The starting design was a nanobody modelled against chorismate mutase from Actinomycetes. It sat with its CDR2, CDR3 and part of its framework against a patch of helices and connecting loops.

Target sequence: MLALRGATQVASNDPHEIVRATTELLRELVTRNALDPADLISIWFTASPDLTAAYPARAAREMGFVDVPLMCASEIDVPGGSPRAVRVLIHTHSARPRAEAAHVYLHGAASLRPDLVTGAPAGSVEA

Starting nanobody: EVQLVESGGGVVQPGGSLRLSCVASRIIFRLSTMAWYRQTPGNQRDWLATIASNGFILYADSVKGRFTVSRDNAKNTVYLQMNSLRPEDTALYYCRDSRRDYWGQGTLVTVSS

Folding the sequences together gives this model.
């Protein structure tokens, strides 16, 4: 079993942008990890509090992931948090070791790791 | 029981093309998610492509741009068009009904001069 993390950022609270960006993120997570989508166990989506126009999970349904349990949640509204972010946690059947997991951070989401450069405490890093 | 029968394998020269077929029976094919895999001796089966019932398609990076998956619901058939074949593509090719985890018996593809 393997867990995968990803995040992306959209330009606005727009339902089409949220679904498109989430589809892009899911496609990259699946393809970079060489996974048949049928081996996915569960997908958890979170959205920053400023994203309310669509459930990111709609992307998975439109991609035909009809048998995978999906959950969406709004993120806690921590001051200074990144705006317009969609994050994903996937659990999947896989023989790959944890060290080979390809986590995916698209667009502005790469900035979610400032602690890796500066040594800042983990609690100051958006996940 | 579900039966998946692959066909279209054979021997081809590098740079050549083959089209694989997988005919499904005893399933509601229009609702199925179908996938192609391949296996070399001593290795795990490698995922190549998946086509969902609504036509959404995903490819493994190793075959993107060279292989094309398609389906014909009237014939209960999924296809794998393989172009620009390389010796590394030599393998036993399987189709999978991913929802029910059924596998075909495989069709052998050999790419050699």

Residues are numbered sequentially along each chain, not by an antibody scheme. The binder's Y37, T50 and S98 hydrogen-bonded to target D36, while its R96 formed salt bridges with target D36 and D39, and its R99 with target D67. Framework W47 lay along the target from A34 to P37. In CDR2, F56 and L58 covered a surface formed by target T23, R27, P37, M63 and F65, and N54 hydrogen-bonded to the backbone of target E62.

All structures here were predicted, and every effect comes from comparing computed interfaces, not from measurement. Each variant was built on and compared with the baseline, the best design up to that point.

R96L replaced the CDR3 arginine that paired with target D36 and D39. The variant underperformed badly in silico. It could not be placed on the target with confidence, probably because leucine offers no positive charge to those neighbouring carboxylates.

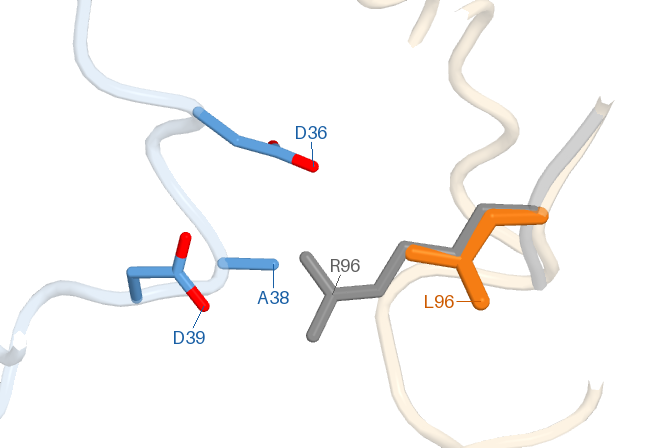
R96L near target D36, A38 and D39, with the old side chain in gray, the new one in orange and target residues in blue. Each close-up shows one of several predicted models, with close polar atoms joined by dashes; the text goes by what most predictions agree on, which may be fewer bonds.

I57E changed a CDR2 residue whose backbone hydrogen-bonded to target R27. It came out ahead in the prediction and became the baseline. The backbone bond remained, while the binder's S98 lost its hydrogen bond to target D36. These contacts do not explain the gain, although an acid may suit the surroundings of an arginine better than isoleucine does.

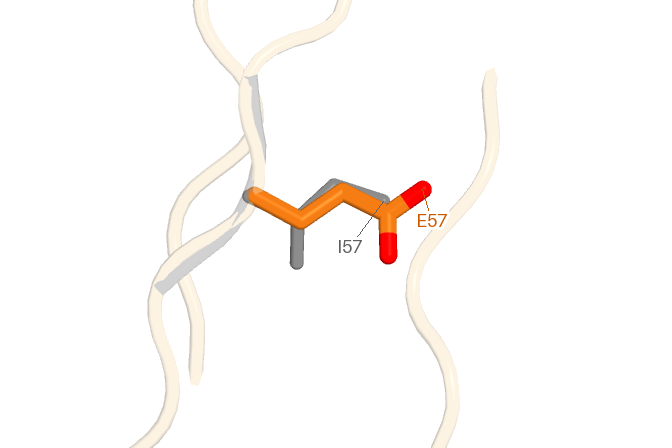
Close-up of I57E on the binder.

L58F/R96Y combined a change to the leucine resting on target R27, P37 and F65 with a change to the arginine bridging target D36 and D39. This pair was expected to be a much weaker binder. No reliable pose emerged. Losing the charge at 96 was a plausible cause, but the variant could not separate the two changes.

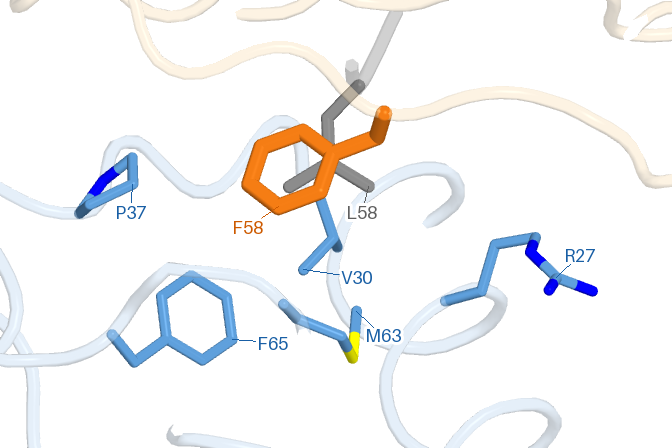
L58F beside target R27, V30, P37, M63 and F65.

A52M/L58F enlarged an alanine that only grazed target M63 and G64, along with the leucine on target R27, P37 and F65. The variant outperformed the baseline in silico, and both changes were carried forward. M52 packed against target P37, G64 and F65, and F58 against target V30, P37, M63 and F65. The binder's Y59 and D61 also reached target T31, and its S98 regained the bond to target D36. Together, the larger side chains seem to have filled a hydrophobic patch more completely.

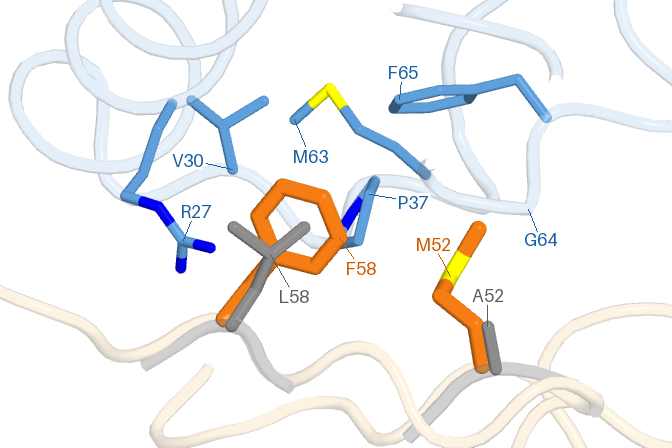
A52M and L58F among target R27, V30, P37, M63, G64 and F65.

M52Y/F58V altered the same two residues, which between them covered target V30, P37 and M63 through F65. In the prediction it fell far behind, with no dependable placement on the target. A rigid tyrosine may not fit where flexible methionine did, and valine may be too short to replace the ring. Either or both could have been responsible.

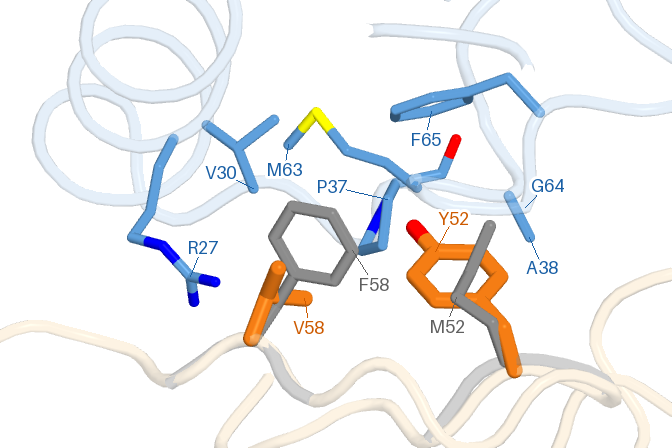
M52Y and F58V with target V30, P37, M63, G64 and F65.

Y59L exchanged a CDR2 tyrosine whose backbone hydrogen-bonded to target T31. It came out about level in the prediction and was not kept. L59 only brushed that threonine, while the binder's F56 picked up contact with target T23. Neither the tyrosine ring nor the backbone bond appeared essential.

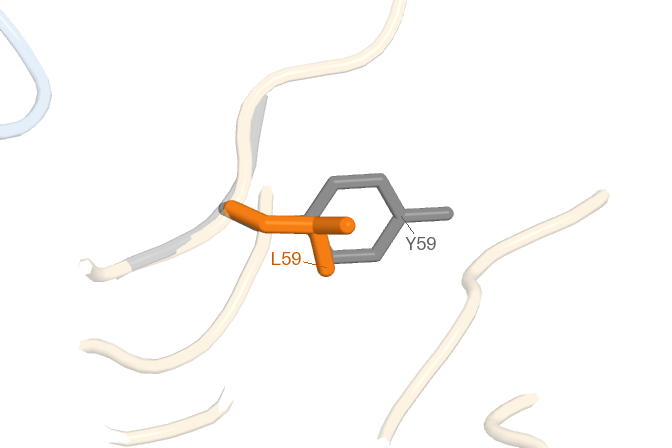
Close-up of Y59L on the binder.

T50L replaced the CDR2 threonine that hydrogen-bonded to target D36 and lay against target P37. The expected result was a far weaker binder. Leucine still touched the proline but could not make the hydrogen bond, and the binder's Y37 and W47 lost packing against target D36. A bulkier, nonpolar group probably disturbed the close fit around that aspartate.

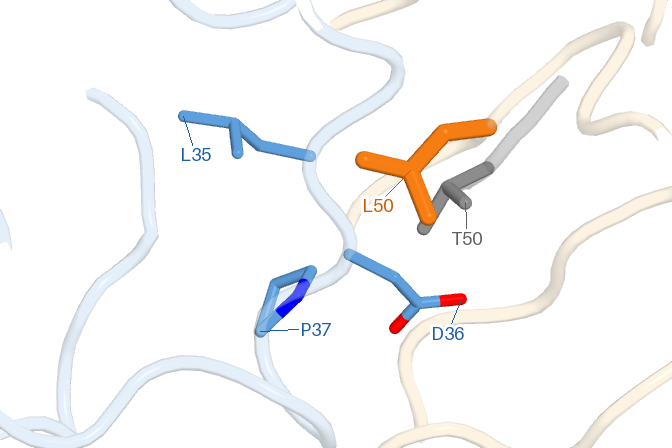
T50L next to target L35, D36 and P37.

T50K put a positive charge in place of the same threonine, beside target D36 and P37. It underperformed by a wide margin in silico, and its pose was uncertain. Although lysine can pair with aspartate, it was likely too long for this spot, and the binder's R96 already supplied a countercharge.

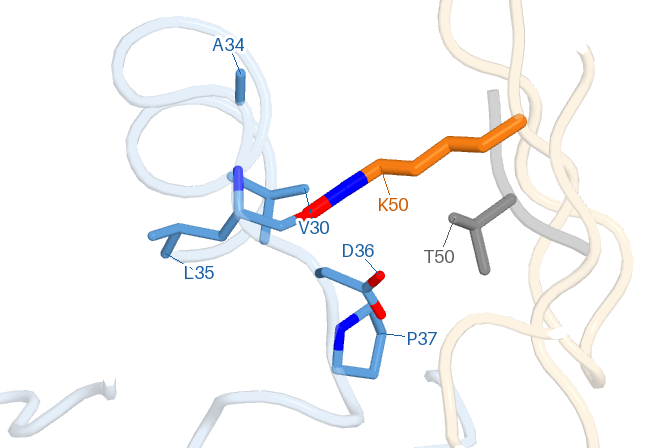
T50K with target V30, A34, L35, D36 and P37.

T50I kept threonine's branched shape while giving up the hydroxyl that bonded to target D36. This variant came out far behind in the prediction. I50 packed on target D36 and P37 without a hydrogen bond, while the binder's W47 lost contact with both and its F58 with the proline. All three replacements were larger than threonine and lacked its hydroxyl, so size, hydrogen bonding or both may have mattered.

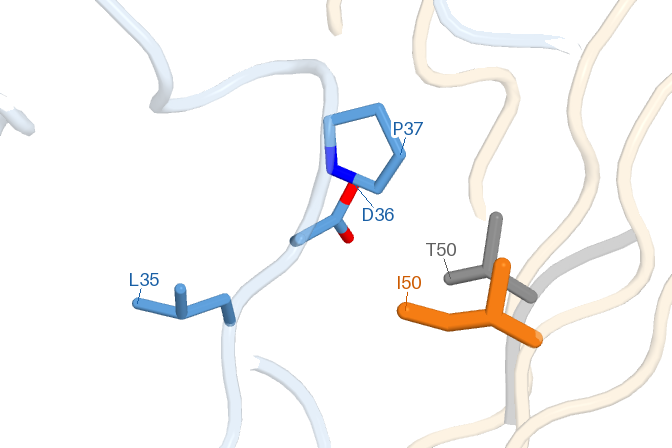
T50I alongside target L35, D36 and P37.

F58L restored the original leucine in place of the ring lying on target V30, P37, M63 and F65. The variant was expected to be a weaker binder. Leucine touched target R27, V30 and P37 but no longer reached M63 or F65, and the binder's S98 lost its bond to target D36. Because M52 stayed in place, this comparison showed that phenylalanine made its own contribution, probably by spanning the whole patch.

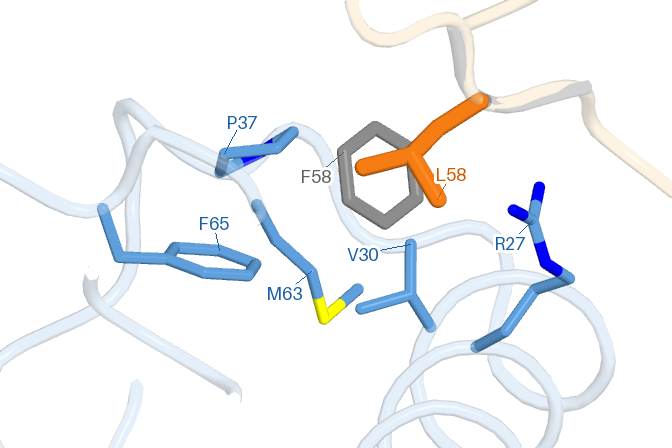
F58L facing target R27, V30, P37, M63 and F65.

S98H swapped out the small CDR3 serine that hydrogen-bonded to target D36. In silico, it underperformed heavily. Histidine packed on target A34 instead, the binder's R99 lost its salt bridge to target D67, and its D61 left target T31. The ring may have been too large for serine's place, unsettling contacts beyond its own.

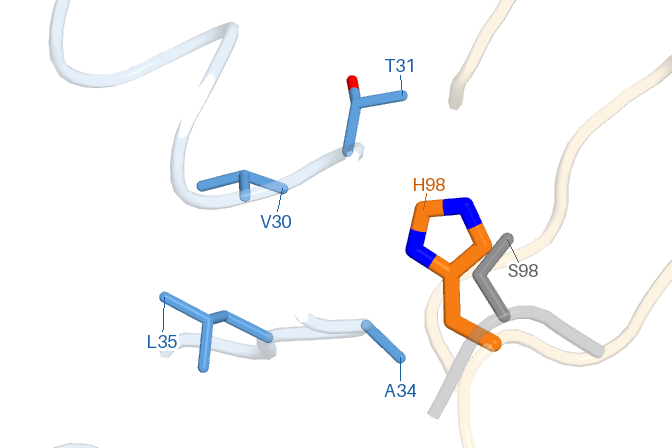
S98H near target V30, T31, A34 and L35.

R96Y, this time alone, replaced the arginine paired with target D36 and D39. The prediction put it far behind the baseline. The nanobody adopted a different pose, in which Y96 had no consistent contact with the target. A neutral ring evidently could not stand in for the charge, which suggests that this change was enough to account for the L58F/R96Y result.

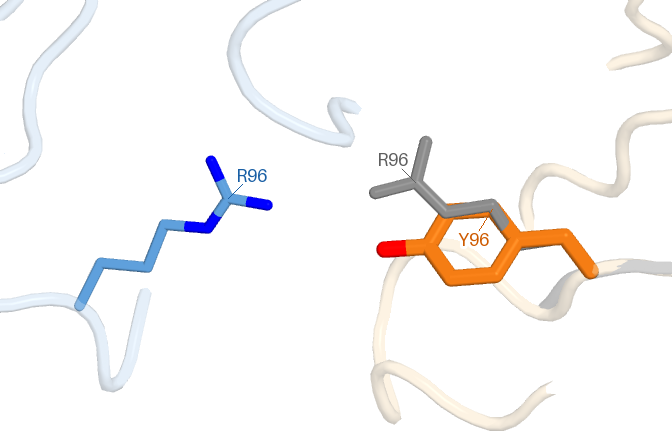
The binder's R96Y change, shown with the target's own R96.

F58Y added a hydroxyl to the ring that covered target V30, P37, M63 and F65. A much weaker binder was predicted. Tyrosine kept that packing and even hydrogen-bonded to the backbone of target M63, though the binder's F56 lost contact with target R27. The contacts do not readily explain so large a drop. Burying a polar group in this hydrophobic patch may have cost more than the new bond returned.

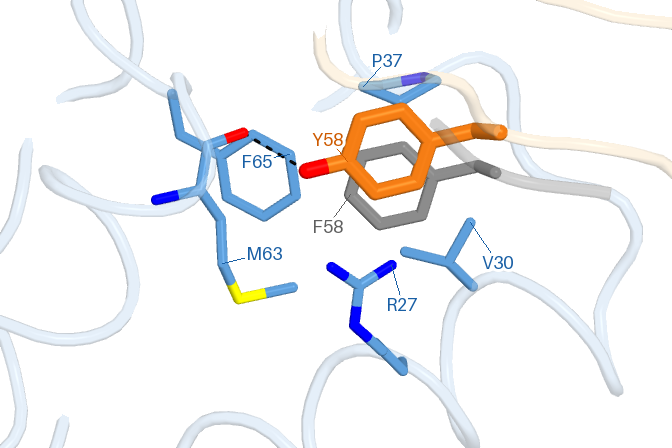
F58Y against target R27, V30, P37, M63 and F65.

F56N/S98K changed both the phenylalanine lying on target R27 and M63 and the serine bonded to target D36. The pair trailed far behind in the prediction. N56 hydrogen-bonded to the backbone of target E62 and M63 but no longer covered R27. K98 formed a salt bridge with target D67, while the binder's R99 lost its own. The lysine thus appeared to take over an existing interaction at the expense of the D36 bond, although the loss could not be assigned to either change alone.

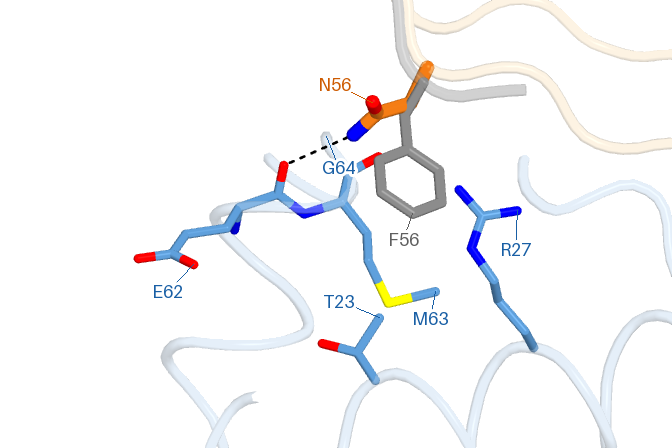
F56N with target T23, R27, E62, M63 and G64.

A35H/Y59Q replaced a CDR1 alanine at the edge of contact with target D36 and the tyrosine whose backbone bonded to target T31. The variant greatly underperformed in silico and yielded no trustworthy pose. Since position 59 had tolerated leucine, crowding by histidine near the aspartate was the likelier cause, though neither change was tested separately.

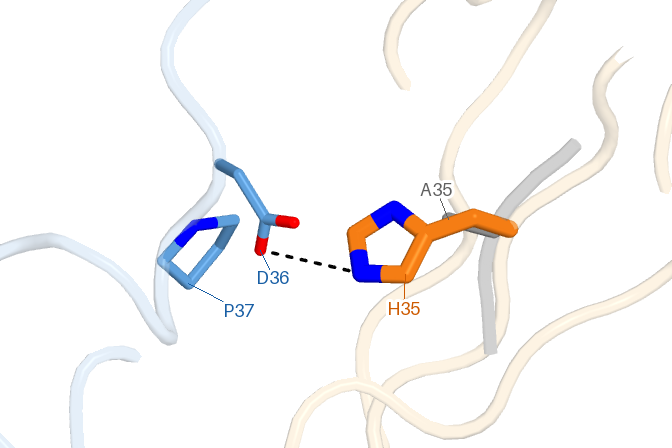
A35H beside target D36 and P37.

T33I changed a CDR1 threonine that made only slight contact with target A38. It was expected to be a stronger binder and became the new baseline. Isoleucine lightly touched target A38 and V66. A more hydrophobic side chain may suit these nonpolar neighbours, but such faint contacts explain the gain only in part.

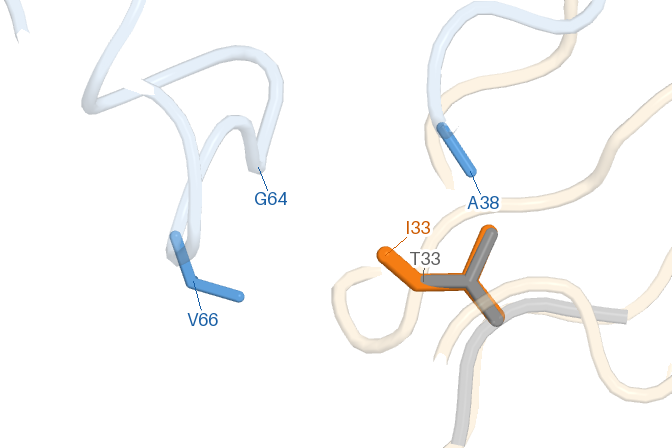
T33I near target A38, G64 and V66.

F56K/F58A removed two CDR2 rings, the first resting on target T23, R27 and M63 and the second on target R27, V30, P37, M63 and F65. It came out far behind in the prediction, without a credible pose. Alanine would leave much of the hydrophobic patch uncovered, and lysine would bring a like charge close to target R27. Their separate effects remained unknown.

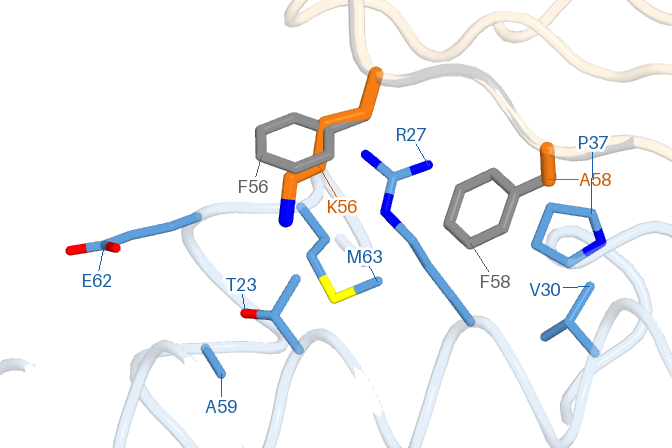
F56K and F58A with target T23, R27, V30, P37, E62 and M63.

F56M/R96L replaced the ring on target T23, R27 and M63 together with the arginine bridging target D36 and D39. This combination was expected to be a far weaker binder. The pose shifted, L96 made no lasting contact, and the binder's N54 lost its bond to target E62, although M56 still packed on target R27 and M63. Given the earlier R96L result, the missing charge was probably the main cause.

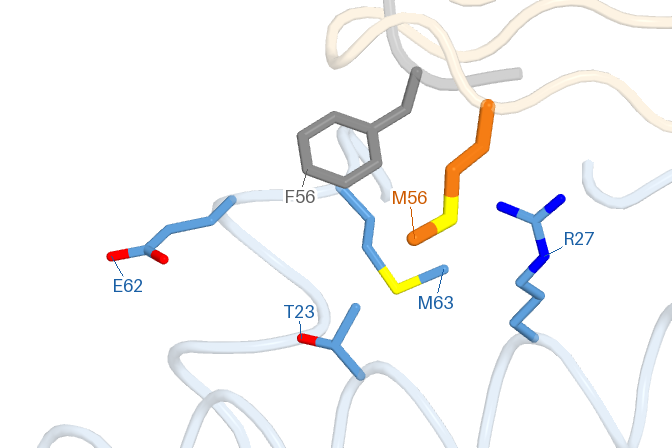
F56M next to target T23, R27, E62 and M63.

The best design overall was T33I/A52M/I57E/L58F. It far outperformed the starting nanobody in silico, and its interface was predicted with confidence.

Final nanobody: EVQLVESGGGVVQPGGSLRLSCVASRIIFRLSIMAWYRQTPGNQRDWLATIMSNGFEFYADSVKGRFTVSRDNAKNTVYLQMNSLRPEDTALYYCRDSRRDYWGQGTLVTVSS

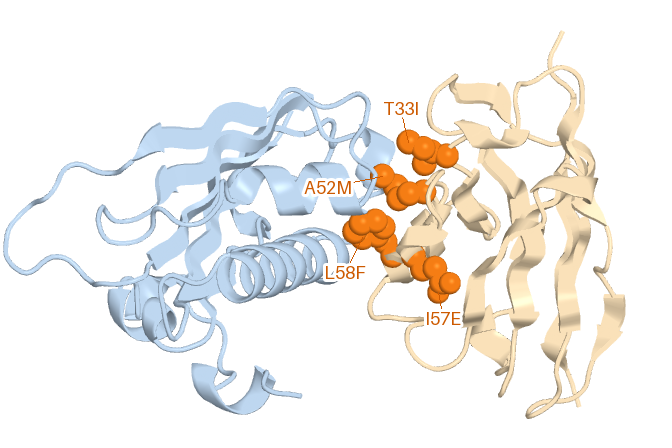
The whole final complex, with the target in pale blue, the binder in pale orange and the side chains that differ from the start as orange spheres.

The predictions favored a binder that met the target's acidic residues with closely fitted polar partners. That meant arginine at binder position 96 for target D36 and D39, and the small hydroxyl side chains of T50 and S98 for target D36. The binder's Y37, W47 and R99 completed this part of the modelled interface but were never varied.

Next to it, the hydrophobic patch of target V30, P37, M63 and F65 favored phenylalanine at binder position 58, over both leucine and tyrosine. Methionine at 52 and phenylalanine at 56 flanked it, though neither was tested in isolation. At the margins, the predictions preferred isoleucine at 33 and glutamate at 57, while position 59 tolerated leucine.

The changes to avoid, by these predictions, were removing the charge at 96, putting larger side chains at 50 or 98 around target D36, and making the ring at 58 smaller or more polar, even for the sake of a new hydrogen bond.